Nanobody variants against a DUF1292 domain-containing protein from Paenibacillus

The target, a Paenibacillus DUF1292 domain-containing protein or one domain of it: MIAYGGTELKELRFERMEARIEPRDEQWIDVEVRFRLADGSVPPEGFEELSALLICTHDGEIFDIVPQDEGRDCEFRFTESEKQQLRSFYEREVRHRIG

The starting binder, a nanobody (VHH): ELQLVESGGGLVQAGGSLTVSCAASGFLIRDNFMGWSRQAPGKERELVAAINTDGLTNYADTVKGRFTISRDNAKNTLYLQMNSLKPEDTAMYYCAKRYNRFSGLRFYWGQGTQVTVSG

The site on the target combines hydrophobic strand residues (Trp28, Ile55 and Phe63) with polar ones (Arg24, Asp30, Asp64 and Gln68). Loops contribute Tyr4, Gly71, Arg72, Asp73 and Arg77, while Glu80 and Lys83 are helical. The nanobody meets this surface with its binding loops, CDR1 to CDR3, and part of its framework.

Nothing here was measured in a binding experiment: structures and outcomes alike come from computational prediction. Each variant is made from the best design so far and compared with it. Mutations are always in the binder, and numbering runs sequentially along each chain rather than following an antibody scheme.

1. Asn100 in CDR3 hydrogen-bonds to target Gln68 and the Gly71 backbone, and its own backbone bonds to target Asp73. What does lengthening it with p.Asn100Gln do? The mutation is predicted to be harmless, but brings no gain and is not kept. Gln100 gives up the Gln68 and Gly71 bonds, rests against target Leu53 and pairs backbone to backbone with Asp73. These gains and losses probably cancel.

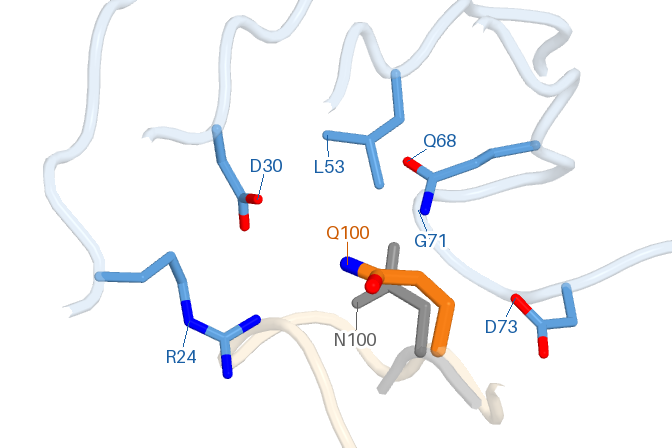
The p.Asn100Gln site, with the old side chain gray, the new one orange, and target residues including Leu53, Gln68, Gly71 and Asp73 blue. Here and below, any dashes link polar atoms that lie close in one sampled model; the text goes by what most predictions agree on, which may be fewer bonds.

2. Phe33 in CDR1 lies against target Trp28, Ile55 and Phe63. How does adding a hydroxyl with p.Phe33Tyr affect the design? The variant ranks far worse. The binder can no longer be placed reliably, so its new contacts are unknown. A plausible reason is that this hydrophobic patch accommodates an extra polar group poorly.

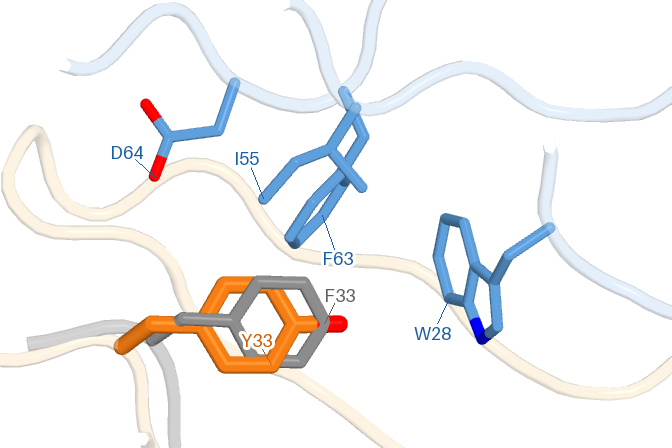
The p.Phe33Tyr site with target Trp28, Ile55, Phe63 and Asp64.

3. Arg98 in CDR3 leans on target Ile55 and forms a salt bridge with Asp73. What follows from the neutral replacement p.Arg98Gln? The modelled interaction gets weaker. Gln98 hardly reaches either partner, and binder Asn100 loses its bonds to target Gln68 and Gly71. Arginine's charge, reach or both appear to matter.

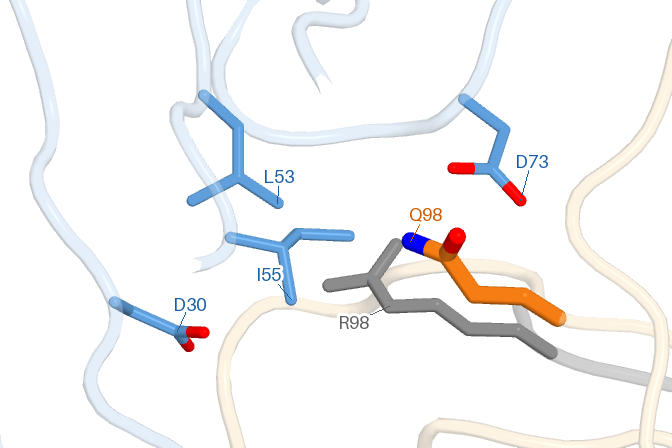
The p.Arg98Gln site with target Asp30, Leu53, Ile55 and Asp73.

4. Thr57 in CDR2 only grazes target Phe63. Does the more hydrophobic p.Thr57Ile make a difference? The ranking is essentially unchanged, and threonine stays. Ile57 is just as peripheral, which may explain the tolerance. Elsewhere, binder Asn100 trades its bonds to target Gln68 and Gly71 for backbone pairing with Asp73, and the backbone of binder Ser103 bonds to target Arg24.

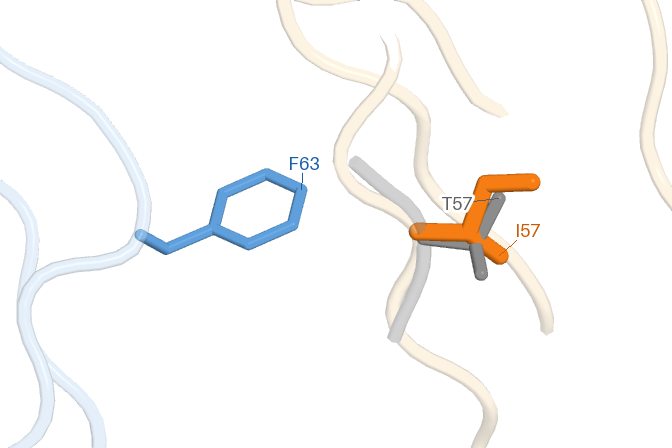
The p.Thr57Ile site with target Phe63.

5. Arg101 in CDR3 makes only glancing contact with target Gly71. What happens when p.Arg101Asp reverses its charge? The variant ranks better and becomes the best design so far. Asp101 still only skims Gly71, and binder Asn100 loses its bond to target Gln68, so the contacts do not explain the gain.

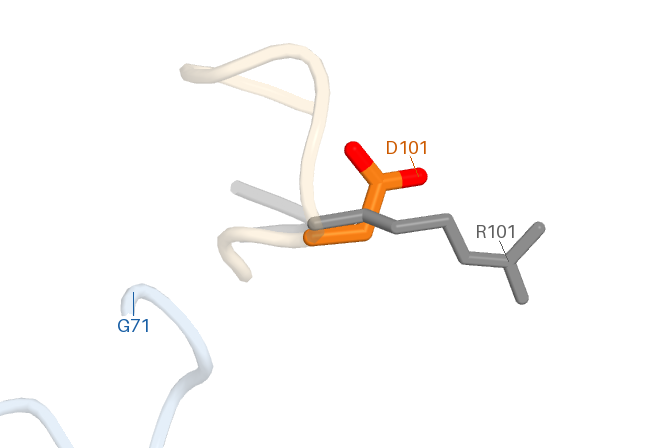
The p.Arg101Asp site with target Gly71.

6. With Asp101 now in the binder, Arg98 in CDR3 still contacts target Ile55 and pairs with Asp73. How does p.Arg98Met fare? It is predicted to be harmful. Met98 keeps the Ile55 contact, and binder Leu105 joins it there, but the salt bridge is gone. Since glutamine and methionine both fall short, positive charge is probably what suits this acidic part of the target.

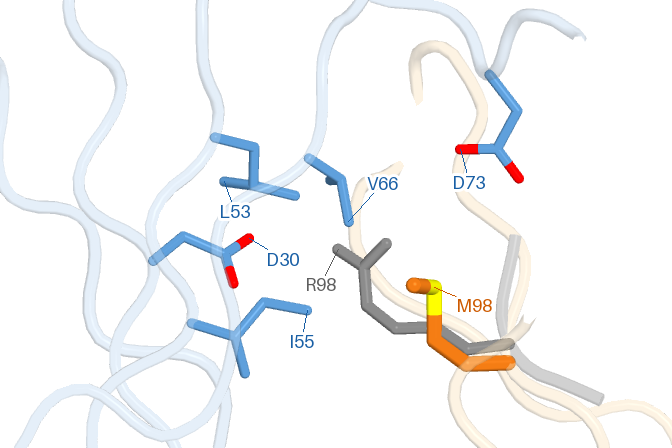
The p.Arg98Met site with target Asp30, Leu53, Ile55, Val66 and Asp73.

7. Asn52 in CDR2 hydrogen-bonds to the backbone of target Phe63 and sits against Phe63 and Asp64. What is the effect of p.Asn52Arg? The modelled interaction gets much weaker, and no dependable binding arrangement emerges. Arginine could in principle pair with Asp64, but it is probably too long for a position so close to the target's backbone.

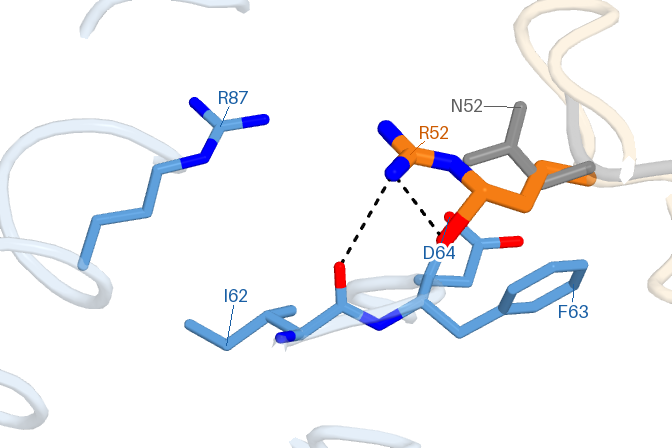
The p.Asn52Arg site with target Ile62, Phe63, Asp64 and Arg87.

8. What if p.Asn52Phe instead puts an aromatic ring at this CDR2 position, where asparagine meets target Phe63 and Asp64? This variant also ranks far worse, again with no trustworthy placement of the binder. Phenylalanine is bulky and its side chain cannot hydrogen-bond to the Phe63 backbone. Together with the arginine result, this suggests that space is tight.

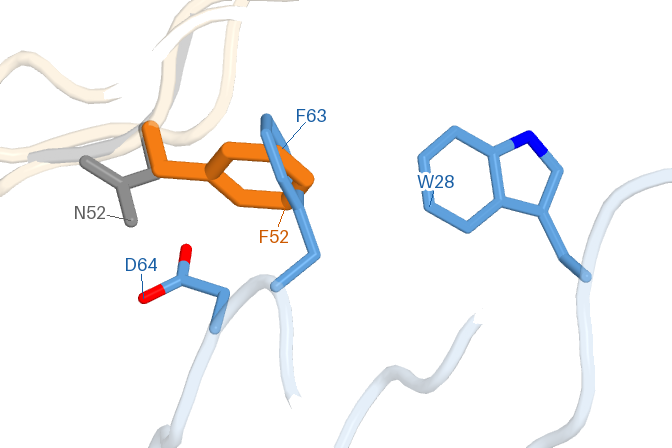
The p.Asn52Phe variant laid onto the earlier design's pose, with target Trp28, Phe63 and Asp64.

9. Phe102 in CDR3 rests on target Arg72. What comes of removing its side chain with p.Phe102Gly? The modelled interaction gets stronger, and Gly102 is carried forward alongside Asp101. Glycine only brushes target Gly71 and Arg72, so direct contact is unlikely to be the cause. Its backbone freedom may let the loop take a more favorable shape.

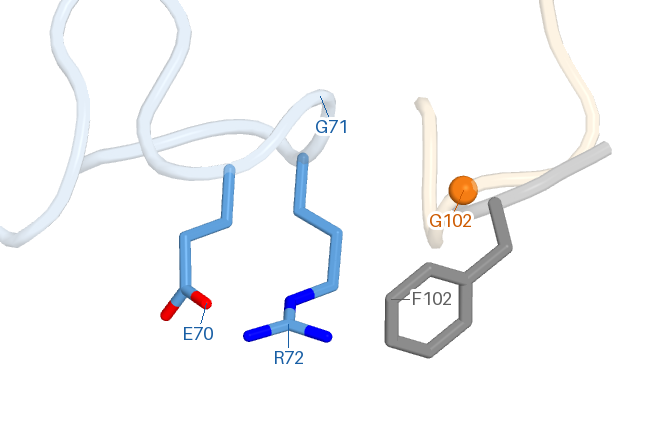
The p.Phe102Gly site with target Glu70, Gly71 and Arg72.

10. Gly102 in CDR3 now lies at the fringe of target Gly71 and Arg72. Does adding a methyl group with p.Gly102Ala matter? The mutation is predicted to be harmful. Ala102 makes the same faint contacts, while binder Leu105 loses its packing with target Trp28 and its backbone bond to Asp30. Even a small side chain here seems to shift the loop farther along.

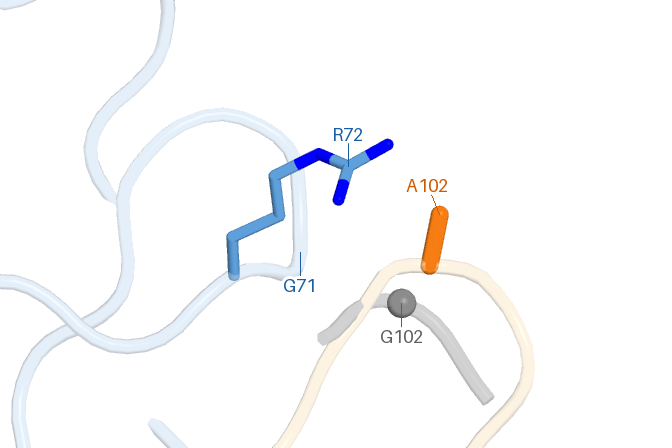
The p.Gly102Ala site with target Gly71 and Arg72.

11. Asp54 in CDR2 forms a salt bridge with target Lys83 but also lies near the like-charged Glu80. What does the longer acid of p.Asp54Glu change? The variant ranks about level, so aspartate remains. Glu54 has the same attractive and repulsive neighbors, and the extra length apparently leaves their balance intact.

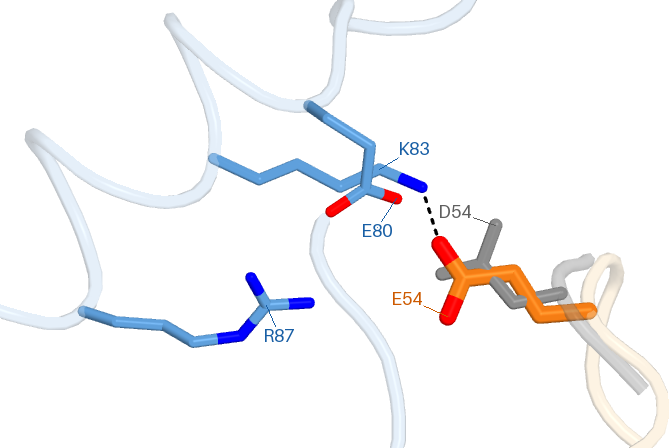
The p.Asp54Glu site with target Glu80, Lys83 and Arg87.

12. How does the design respond when p.Gly102Asn puts a polar amide where the CDR3 glycine skims target Gly71 and Arg72? It ranks worse. Asn102 makes only marginal contact with those residues and target Glu70. Binder Arg98 switches from target Asp73 to Asp30, and binder Asn100 and Leu105 lose their bonds to target Gly71 and Asp30, respectively. As with alanine, replacing glycine appears to disturb the surrounding loop.

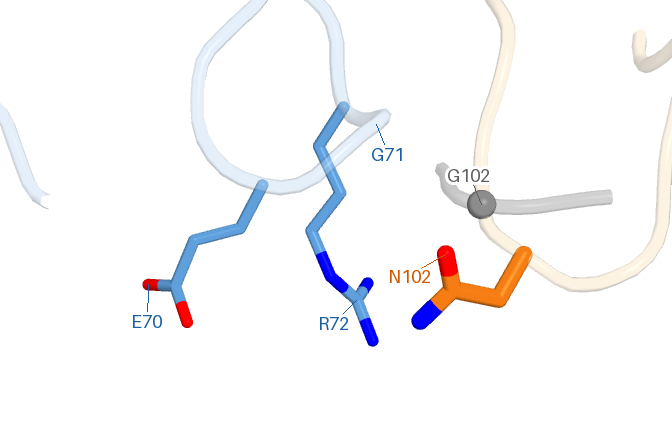
The p.Gly102Asn site with target Glu70, Gly71 and Arg72.

13. Phe33 in CDR1 still nestles against target Trp28, Ile55 and Phe63. What does p.Phe33Tyr do now that the binder carries Asp101 and Gly102? It is predicted to be very harmful here too. Tyr33 stays against Ile55 and Phe63 but no longer packs with Trp28. A large penalty in both backgrounds supports the idea that the hydroxyl fits this patch badly.

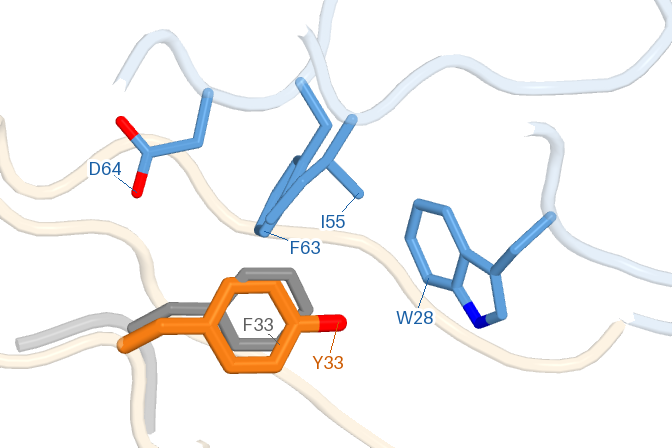
The p.Phe33Tyr site with target Trp28, Ile55, Phe63 and Asp64.

14. In the current model, Asn100 in CDR3 hydrogen-bonds to target Gln68 and Gly71, and through its backbone to Asp73. Where does p.Asn100Phe leave the design? The modelled interaction gets weaker. Phe100 keeps the Asp73 bonds and meets target Arg24 and Leu53, but drops the Gln68 and Gly71 bonds. Binder Arg98 also loses its bridge to target Asp73, and binder Leu105 its hold on target Trp28 and Asp30. Glutamine shed the Gln68 and Gly71 bonds harmlessly, so the ring's wider disturbance is the likelier cause.

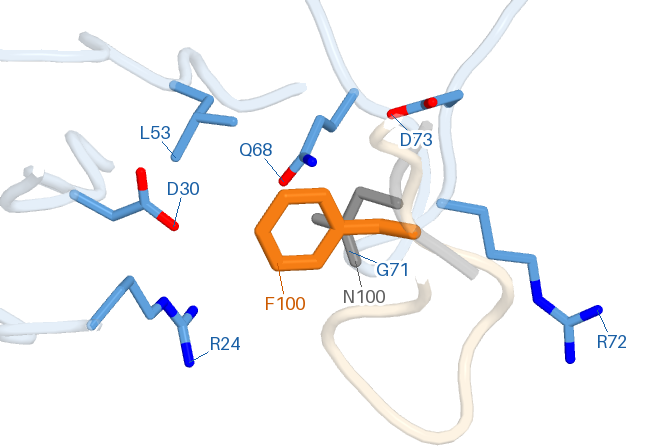
The p.Asn100Phe site with target residues including Arg24, Leu53, Gln68, Gly71 and Asp73.

15. Leu105 in CDR3 fits against target Arg24, Trp28 and Ile55, and its backbone bonds to Asp30. What is the result of p.Leu105Tyr? The variant ranks worse. Tyr105 only grazes target Arg24, Asp25, Trp28 and Asp30, while binder Arg98 moves its salt bridge from target Asp73 to Asp30. The larger, flat ring probably cannot settle where branched leucine does.

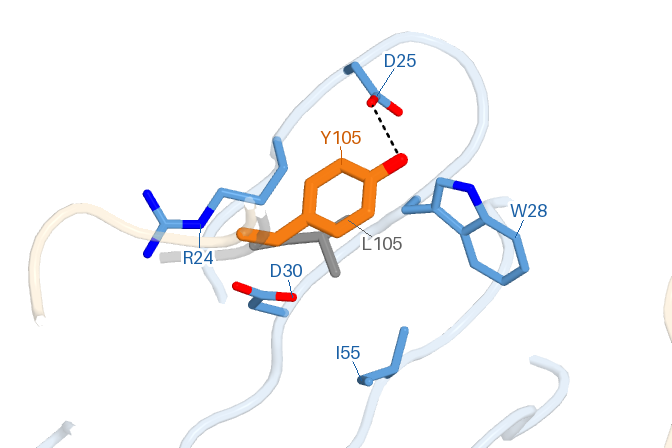
The p.Leu105Tyr site with target Arg24, Asp25, Trp28, Asp30 and Ile55.

16. Gly102 in CDR3 has little contact with target Gly71 and Arg72. What does a negative charge, introduced by p.Gly102Asp, do here? The mutation is predicted to be harmful. Asp102 does lie against Arg72 and form a salt bridge with it. However, binder Arg98 moves from target Asp73 to Asp30, near the like-charged Arg24, while binder Asn100 loses its bond to target Gly71 and binder Leu105 its packing with target Trp28. The new charge pair seems not to repay the loss of glycine.

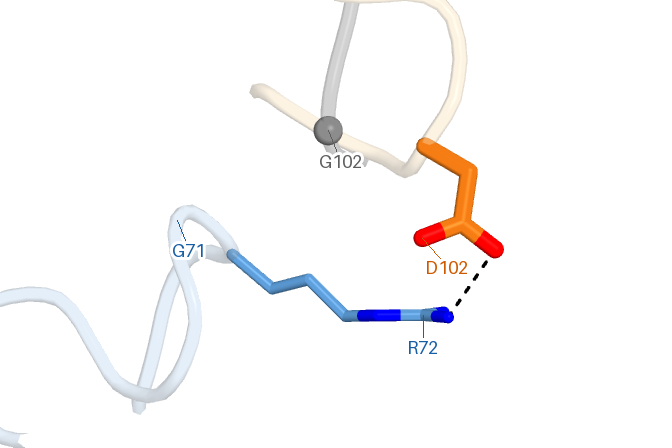
The p.Gly102Asp site with target Gly71 and Arg72.

17. Ser103 in CDR3 scarcely reaches target Arg24. How does the much larger side chain of p.Ser103Tyr compare? The modelled interaction gets weaker. Tyr103 has the same slight contact with Arg24, and the contacts offer no explanation for the decline.

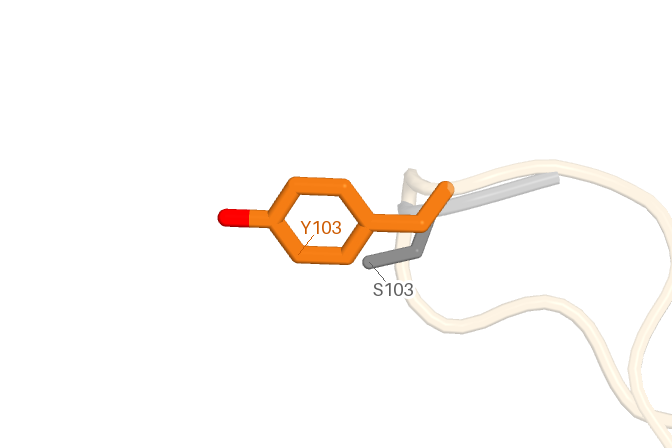
The p.Ser103Tyr site, with no target residue near enough to be drawn.

18. Gly104 in CDR3 lightly touches target Arg24 and Asp30. What happens with p.Gly104Ser? The variant ranks worse. Ser104 brushes only Arg24, and neighboring binder Leu105 loses its backbone bond to target Asp30. Glycine may allow a local backbone shape, or a closeness of approach, that serine hinders.

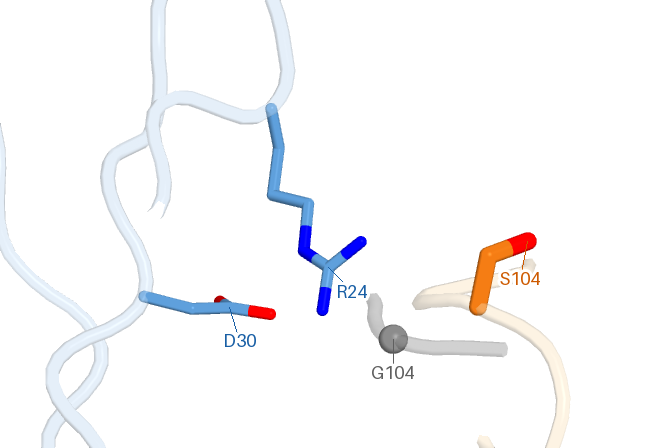
The p.Gly104Ser site with target Arg24 and Asp30.

19. Asn52 in CDR2 still bonds to the backbone of target Phe63 and contacts Phe63 and Asp64. What does p.Asn52Ser bring? It is predicted to be helpful and is kept. Ser52 preserves those interactions, while binder Thr53 gains packing and a backbone bond with target Asp64, and binder Ala50 reaches target Trp28. Binder Arg98 loses its bridge to target Asp73. The smaller side chain probably lets CDR2 sit closer, consistent with the poor results for arginine and phenylalanine.

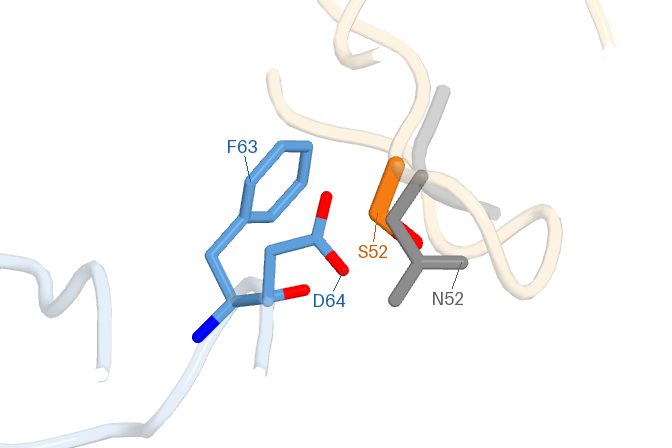
The p.Asn52Ser site with target Phe63 and Asp64.

The best design overall carries p.Asn52Ser/p.Arg101Asp/p.Phe102Gly. It ranks far better than the start, and its interface is predicted with confidence.

Its sequence: ELQLVESGGGLVQAGGSLTVSCAASGFLIRDNFMGWSRQAPGKERELVAAISTDGLTNYADTVKGRFTISRDNAKNTLYLQMNSLKPEDTAMYYCAKRYNDGSGLRFYWGQGTQVTVSG

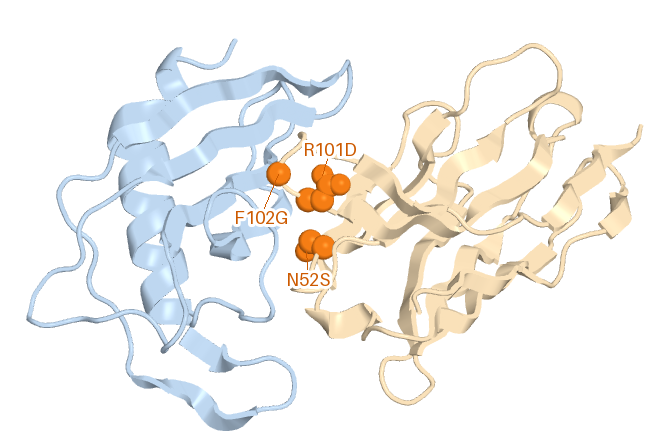
The whole final complex, with the target pale blue, the binder pale orange and the side chains that differ from the start as orange spheres.

The predictions favor a binder that closely covers target Trp28, Ile55 and Phe63. Binder Phe33 spans this patch, supported by Leu47, Ala50, Leu56 and Asn58. Binder position 52 does best with a small hydrogen-bonding side chain, serine, which bonds to the backbone of target Phe63 while binder Thr53 engages target Asp64. Binder Asp31, never varied here, contacts target Tyr4 and Arg77, and either acid at binder position 54 pairs with target Lys83.

In CDR3, the predictions favor arginine at 98, which pairs with target Asp73 or, in the final design, Asp30. They also favor an amide at binder position 100, whose backbone bonds to target Asp73, along with aspartate over arginine at 101, glycine at 102 and 104, and leucine at 105.

The largest predicted penalties come from tyrosine at binder position 33 and bulky residues at 52. Also disfavored are neutral replacements at 98, the aromatic residues tried at 100, 103 and 105, and side chains at 102 or 104. A new contact, even a salt bridge, has to be weighed against what the rest of the loop gives up.